Engineer: Which surface does this nanobody cover on its target, an HxlR-type helix-turn-helix protein from Actinomycetes?
Target: MSQDSGPTNLGGPRVCPIADALTVVGERWSLLVLRELDFGVHRFSDIQVNTGAPRETLALRLKRLEDAGLIERRQYSARPPRAEYHLTESGRDIAPVLAALRRWGERHVAPVG
Starting nanobody: QVQLQESGGGLVQAGGSLRLSCAASERTVSDLNMGWFRQAPGREREFLAQISWNSGRTYYAESVKDRTTISRDNAKNTVYLEMNNLNADDTGIYFCAASKFNLKFTKQNANYWGQGTQVTVSS

Predicted structure:
């Protein structure tokens, strides 16, 4: 039985698992990065192209996801330094969330031109 | 940046108790998800307990939950681990860990570590 702080939480917003999850995945592009890794796209430049994220922002999102333990960085070249990013076990658990968001988007988002 | 310093280790009699401290610097402990791990000789690091930053909610490994307490003192910027009814299997190096995320600790998301403090349980 999970315990939330609920409405008796003085001095701040409701504490809940959705709010906590959003501190990890709720920034712009974070879920799209996870989508790319779920699709098997692992290199920074390929992730950047497929998400459209600015380079510096993508680096920040990857670092945050890595710090949260959803992805891991694997260096595959020292010269020049190059790395791939891969989902961890906990990161792979995002797949049902992405599927639900996709279904919602297919129903409610206007079709692209 | 977070620097963590454990203290309170040493030799303890079987059946006794330990109380470990983890002082944090450069960040307030109430802004961090704080926890404790231990490493017995020849084994991998094992999660013991955590306390979340905002609510102070605690979470314990099942194997130790009945005899373990994690707590926080914001005035001293310190997190504590108390463990009772110690036995030889509790011998090891005890590590404080921290994260900026309110997630259950894994070895991938425990990004800040202290140097560890040795606890040895004698029979």
């Amino acid at each position: 039985m999970s315990q939330d702080s609920g409405p008796t939480n003085l001095g701040g917003p409701r504490v809940c698992p959705i709010a906590d999850a959003l501190t990890v995945v709720g920034e712009r592009w974070s879920l799209l990065v996870l989508r790319e890794l779920d699709f098997g796209v692992h290199r920074f430049s390929d992730i950047q192209v497929n998400t459209g994220a600015p380079r510096e922002t993508l680096a920040l999102r990857l670092k945050r996801l890595e710090d949260a333990g959803l992805i891991e960085r694997r260096q595959y070249s020292a010269r020049p330094p190059r790395a791939e990013y891969h989902l961890t076990e906990s990161g792979r658990d995002i797949a049902p969330v992405l599927a639900a968001l996709r279904r919602w988007g297919e129903r409610h988002v206007a079709p692209v031109g | 940046q977070v620097q963590l310093q454990e203290s309170g280790g040493g030799l303890v009699q079987a059946g006794g108790s330990l109380r470990l401290s983890c002082a944090a610097s450069e960040r307030t402990v109430s802004d961090l998800n704080m926890g404790w791990f231990r490493q017995a000789p020849g084994r991998e690091r094992e999660f013991l307990a955590q306390i979340s930053w905002n609510s102070g909610r605690t979470y314990y490994a099942e194997s130790v939950k009945d005899r373990t307490t994690i707590s926080r003192d914001n005035a001293k910027n310190t997190v504590y681990l108390e463990m009772n009814n110690l036995n030889a299997d509790d011998t090891g190096i005890y590590f404080c860990a921290a994260s900026k995320f309110n997630l259950k600790f894994t070895k991938q998301n425990a990004n800040y570590w202290g140097q560890g403090t040795q606890v040895t349980v004698s029979s």

Analyst: Mainly a helical patch, where the target's Val24 and Ala68 offer nonpolar surface among the charged Asp20, Arg64 and Asp67. The binder's CDR3 covers it, while CDR2 lies near the target's Val15. Numbering is sequential along each chain, not by an antibody scheme. All structures and outcomes here are computed, not measured.

Engineer: Suppose someone swaps in S55G. Is that an upgrade for binding?

Analyst: No, a large predicted downgrade. The binder's Ser55, in CDR2, rests against the target's Val15, and with glycine the complex has no reliable pose. Losing the side chain may remove that contact and loosen the loop.

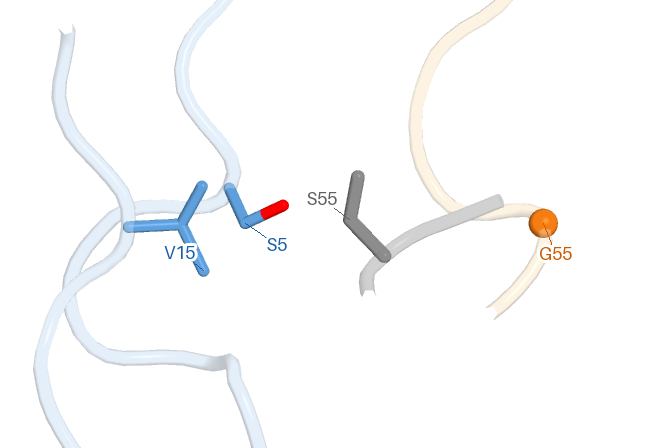
S55G near the target's Ser5 and Val15, overlaid on the earlier pose, with the old side chain gray, the new residue orange and target residues blue. The close-ups each come from a single predicted structure, whose polar contacts are dashed; the description keeps to bonds found in a majority of the models.

Engineer: Say we put in R57Q and N109Y. Gain, loss, or no real change?

Analyst: A heavy predicted loss. The binder's Arg57, in CDR2, hydrogen-bonds to the backbone of the target's Gln3, and its Asn109, in CDR3, sits against the target's Ala68. The mutant cannot be placed with confidence. Lost charge or added bulk could each be responsible.

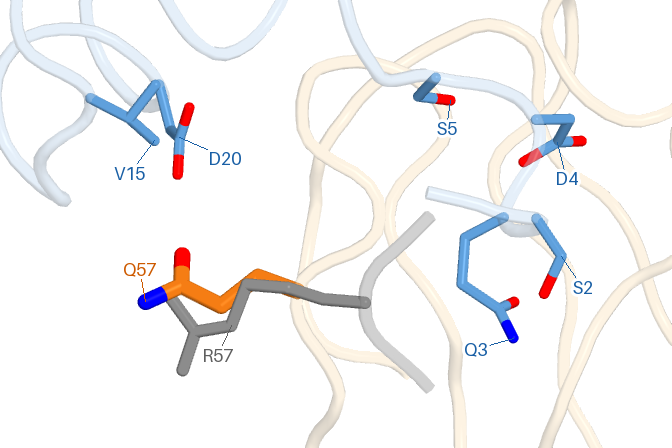
R57Q with the target's Gln3, Val15 and Asp20.

Engineer: How does the F101R, Q108I mutant stack up against the best design so far?

Analyst: Far behind it in the predictions. In CDR3, Phe101 lies across the target's Val24, Arg64, Asp67 and Ala68, while Gln108 touches the target's Gly69. No clear pose remains. Arginine probably suits that partly nonpolar pocket poorly, though the isoleucine may contribute.

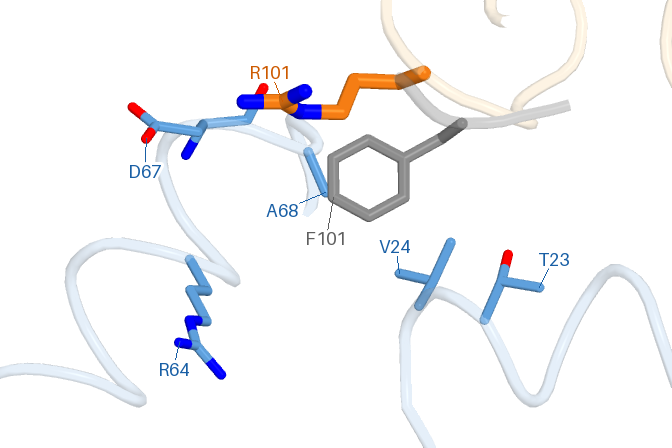
F101R with the target's Val24, Arg64, Asp67 and Ala68.

Engineer: Do L103R and N111F leave affinity intact?

Analyst: No, predicted affinity drops sharply. In CDR3, Leu103 covers the target's Val24 and Ala68, and Asn111 hydrogen-bonds to the backbone of the target's Asp67. The mutant's position is uncertain. One swap brings charge to a greasy spot and the other removes a hydrogen-bonding group, so either could hurt.

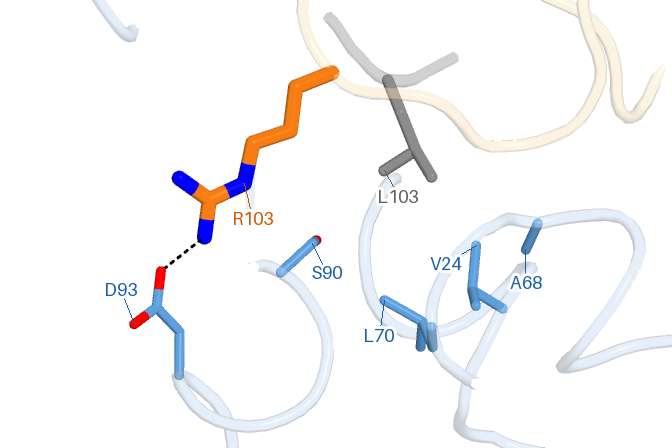
L103R with the target's Val24, Ala68 and Leu70.

Engineer: Is binding preserved, improved, or reduced following L103S and N109H?

Analyst: Greatly reduced, as modelled, with no convincing pose. Both binder residues originally touch the target's Ala68. Serine is probably too small and polar to replace leucine's packing there and on the target's Val24, but the histidine's effect cannot be separated out.

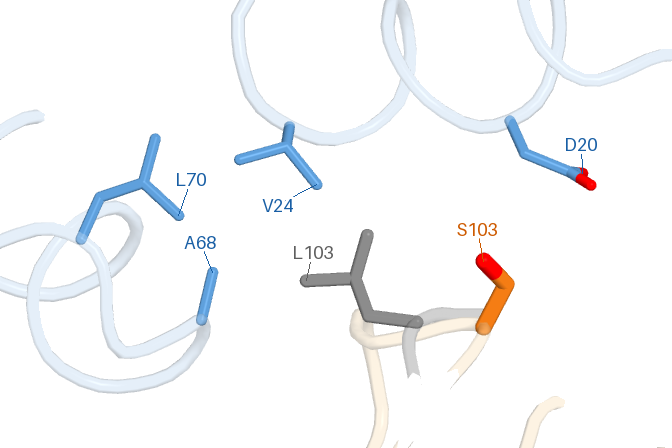
L103S overlaid on the earlier pose, near the target's Val24 and Ala68.

Engineer: Would F101H with N111S strengthen the grip?

Analyst: No, the computed grip is much weaker, and the docking is unresolved. Histidine offers a smaller, more polar ring than the binder's Phe101, and serine may fall short of the target's Asp67 backbone, which the binder's Asn111 reaches.

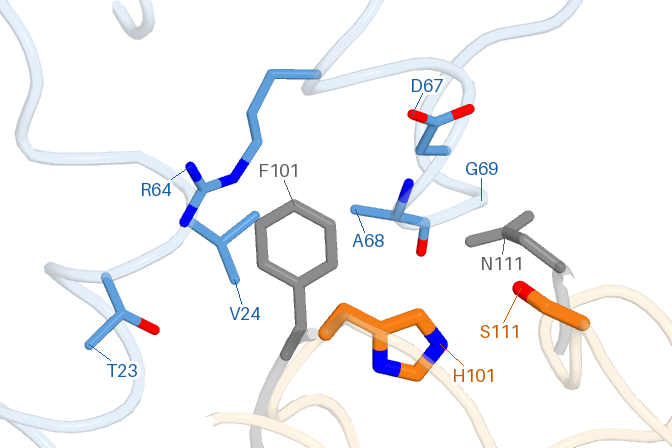
F101H and N111S with the target's Val24, Arg64, Asp67 and Ala68.

Engineer: Suppose we swap in F101M and N102K. An upgrade?

Analyst: No, a predicted downgrade. The binder's Asn102, in CDR3, hydrogen-bonds to the target's Asp20. Lysine could in principle pair with that acid, but no dependable pose supports it. Methionine keeps position 101 hydrophobic yet lacks a flat ring, which may matter.

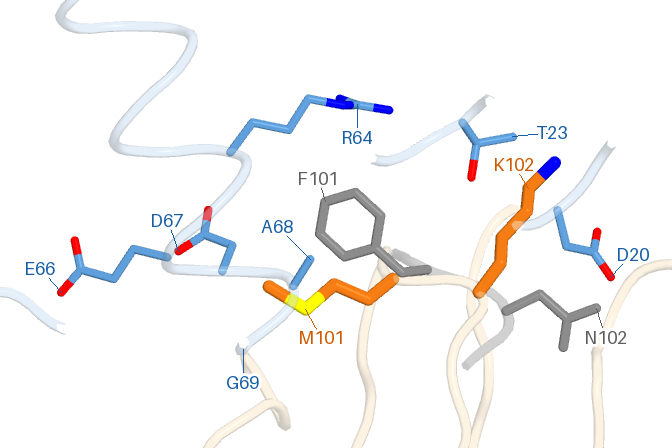
F101M and N102K overlaid on the earlier pose, near the target's Asp20, Arg64 and Asp67.

Engineer: Say we make F101G alone. Gain, loss, or no real change?

Analyst: A large predicted loss, and this time one position accounts for it. Glycine removes the ring that spans the target's Val24, Arg64, Asp67 and Ala68, and the binder has no well-defined placement. I infer that Phe101 anchors CDR3, although glycine's flexibility may add to the damage.

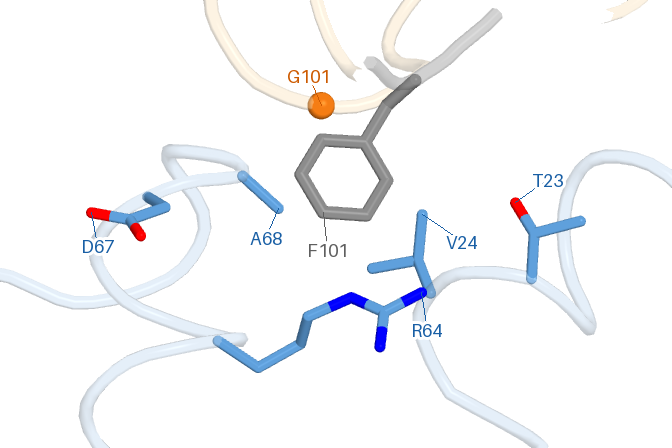
F101G with the target's Val24, Arg64, Asp67 and Ala68.

Engineer: How does Q108L with N109F compare with the best design so far?

Analyst: It falls behind in predicted binding. The original amides rest on the target's Gly69 and Ala68, and their hydrophobic replacements yield no trustworthy pose. With the target's acidic Glu66 and Glu72 nearby, this edge may prefer polar partners.

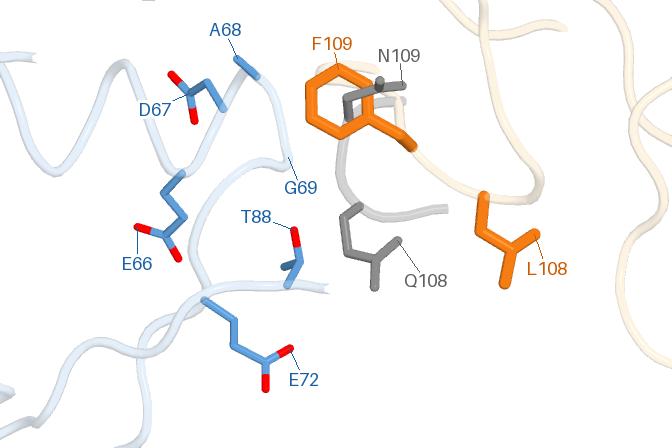
Q108L and N109F overlaid on the earlier pose, near the target's Ala68, Gly69 and Glu72.

Engineer: Do N54Y and F101Y leave affinity intact?

Analyst: No, computed affinity drops. The binder's Asn54, in CDR2, only grazes the target's Val15, while Phe101 occupies the helical patch. The mutant's binding mode is unclear. An extra hydroxyl may fit poorly at 101, or the new ring at 54 may crowd CDR2.

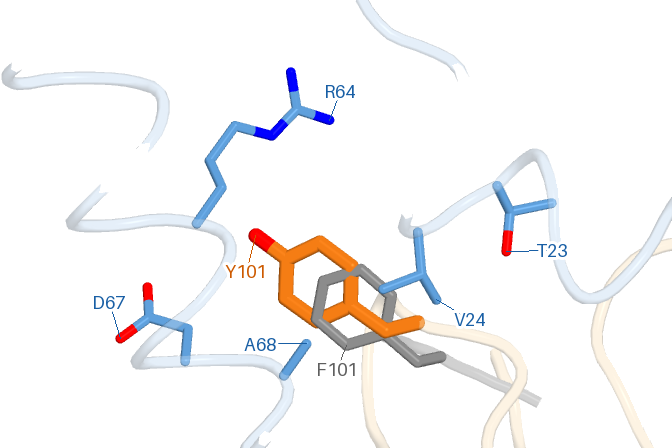
F101Y with the target's Val24, Arg64, Asp67 and Ala68.

Engineer: Following S99G and Q108R, is binding preserved, improved, or reduced?

Analyst: Improved, by prediction, so this becomes the best design so far. Where the binder's Gln108 touched the target's Gly69, Arg108 forms a salt bridge with the target's Glu72 and packs against its Thr88. The binder's Lys100 also gains contact with the target's Asp67. Position 99 in CDR3 makes no consistent contact either way. The salt bridge is a plausible cause, but glycine may also help the loop settle.

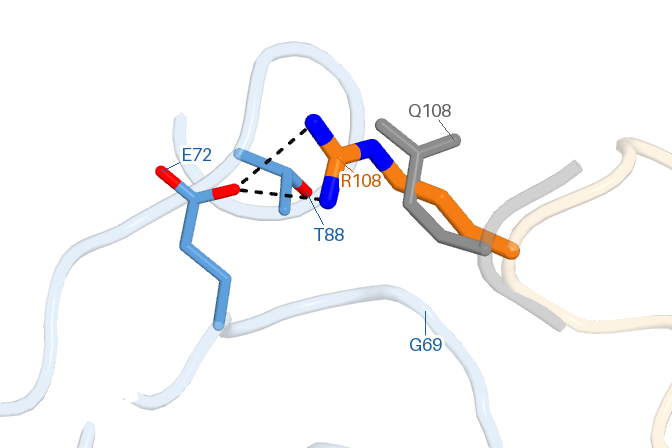
Q108R with the target's Gly69, Glu72 and Thr88.

Engineer: Would adding W53R and T106S strengthen the grip?

Analyst: Yes, modelled binding strengthens, and both swaps carry forward. Neither binder position, 53 in CDR2 or 106 in CDR3, touches the target consistently before or after, so the contacts do not explain the gain.

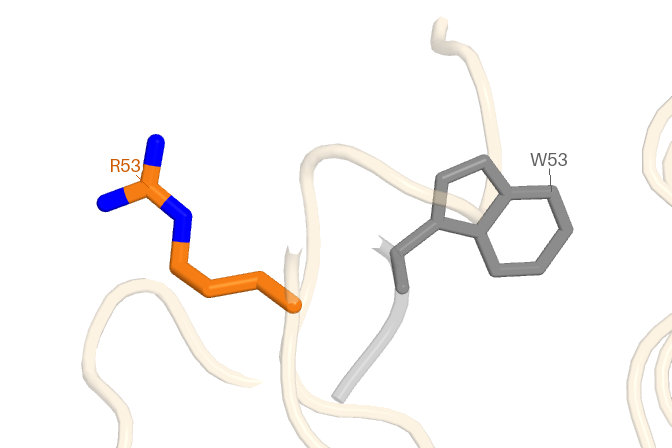
W53R, with no target residue close enough to be drawn.

Engineer: Suppose F101R and N109F go into that design. An upgrade?

Analyst: No, a steep predicted downgrade. The binder's Phe101 by now also touches the target's Thr23, and its Asn109 still meets the target's Ala68. With both replaced, no credible pose emerges. Each swap has appeared in another weaker pair, and the accumulated gains evidently cannot offset the two together.

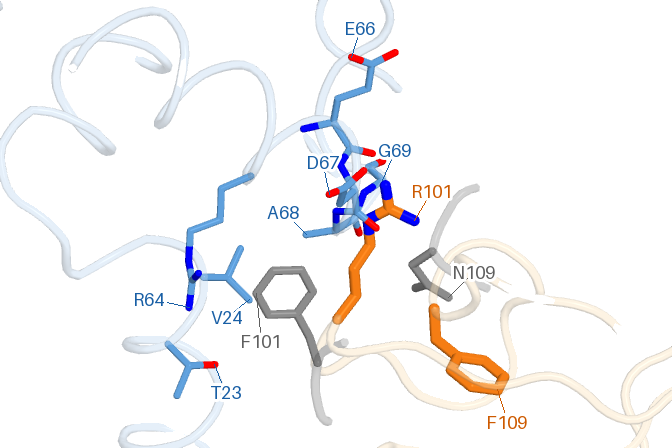
F101R and N109F overlaid on the earlier pose, near the target's Thr23, Val24, Asp67 and Ala68.

Engineer: Say we introduce F101L and R108K. Gain, loss, or no real change?

Analyst: A major predicted loss, with the binder's placement in doubt. Leucine keeps the hydrophobicity but covers less surface than phenylalanine. Lysine keeps the charge but lacks the broad guanidinium group that pairs with the target's Glu72. Shape may matter at either position.

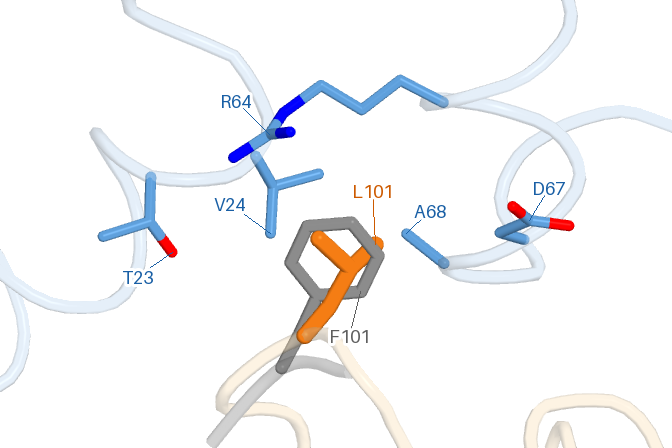
F101L overlaid on the earlier pose, near the target's Thr23, Val24, Arg64 and Ala68.

Engineer: How does S55D stack up against the best design so far?

Analyst: Ahead of it in predicted binding, so the swap stays. The binder's Ser55 at this stage only brushes the target's Val15, whereas Asp55 packs against it. Since valine has no charge to pair with, the benefit probably comes from fuller contact or a steadier loop. That also fits glycine's poor showing here.

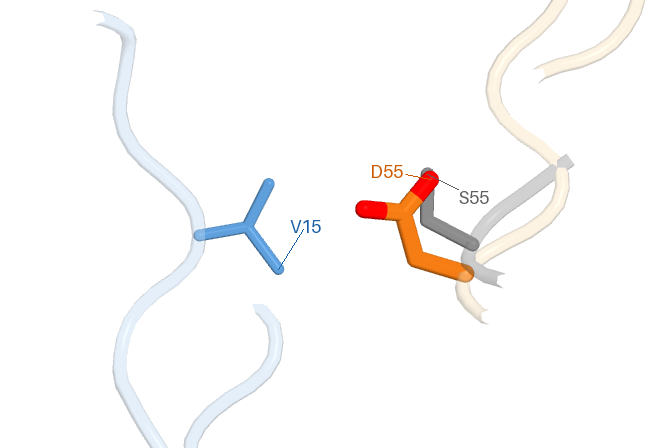
S55D with the target's Val15.

Engineer: Does R57S leave affinity intact?

Analyst: No, predicted affinity drops. In the best design so far, the binder's Arg57 lies against the target's Val15 and forms a salt bridge with its Asp20. Serine makes no lasting contact, and the binder's Asp55 loses its packing on Val15 too. The long, charged side chain seems to hold this part of CDR2 against the target.

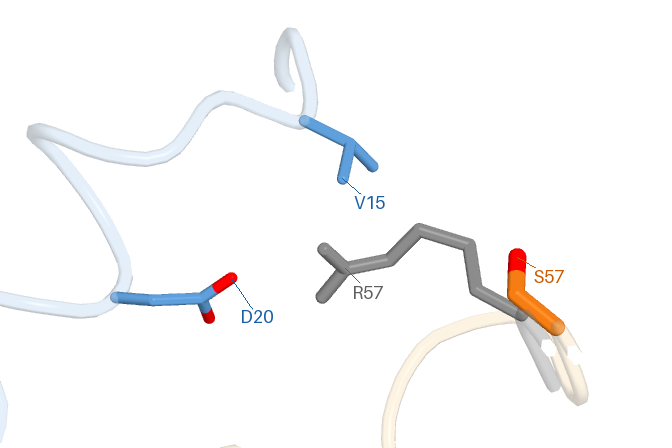
R57S with the target's Val15 and Asp20.

Engineer: Which design comes out best overall?

Analyst: The one carrying W53R, S55D, S99G, T106S and Q108R. It is predicted to bind far better than the start, with moderate confidence in the modelled interface.
Final nanobody: QVQLQESGGGLVQAGGSLRLSCAASERTVSDLNMGWFRQAPGREREFLAQISRNDGRTYYAESVKDRTTISRDNAKNTVYLEMNNLNADDTGIYFCAAGKFNLKFSKRNANYWGQGTQVTVSS

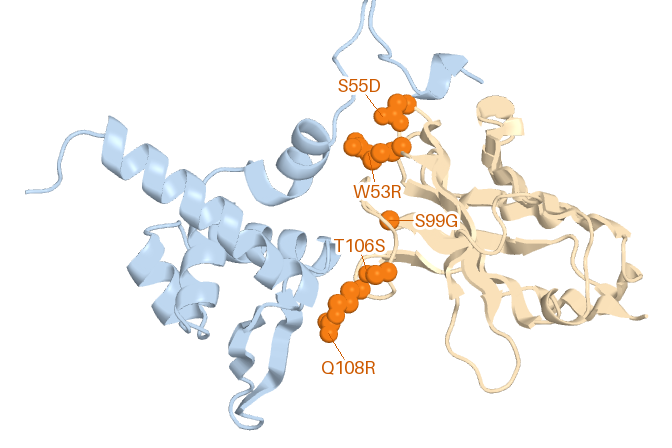
The final complex, with the target pale blue, the binder pale orange and side chains that differ from the start as orange spheres.

Engineer: So what does this target want from a binder?

Analyst: The predictions favor a hydrophobic center with polar and charged partners around it. At the center, the binder's Phe101 and Leu103 cover the target's Val24 and Ala68. Around them, the binder's Arg57, Lys100 and Arg108 pair with the target's Asp20, Asp67 and Glu72, respectively. The binder's Asp55 meets the target's Val15, and its compact Asn102, Asn109 and Asn111 fit against the target's Asp20, Ala68 and Asp67 backbone.

The predictions argue against glycine at binder position 55 or 101, and against shortening Arg57. Every mutant that replaces Phe101 fares worse, as do those with a polar residue at 103, a ring at 109 or a hydrophobic residue at 108. Most of those swaps come in pairs, so they are cautions rather than separate verdicts.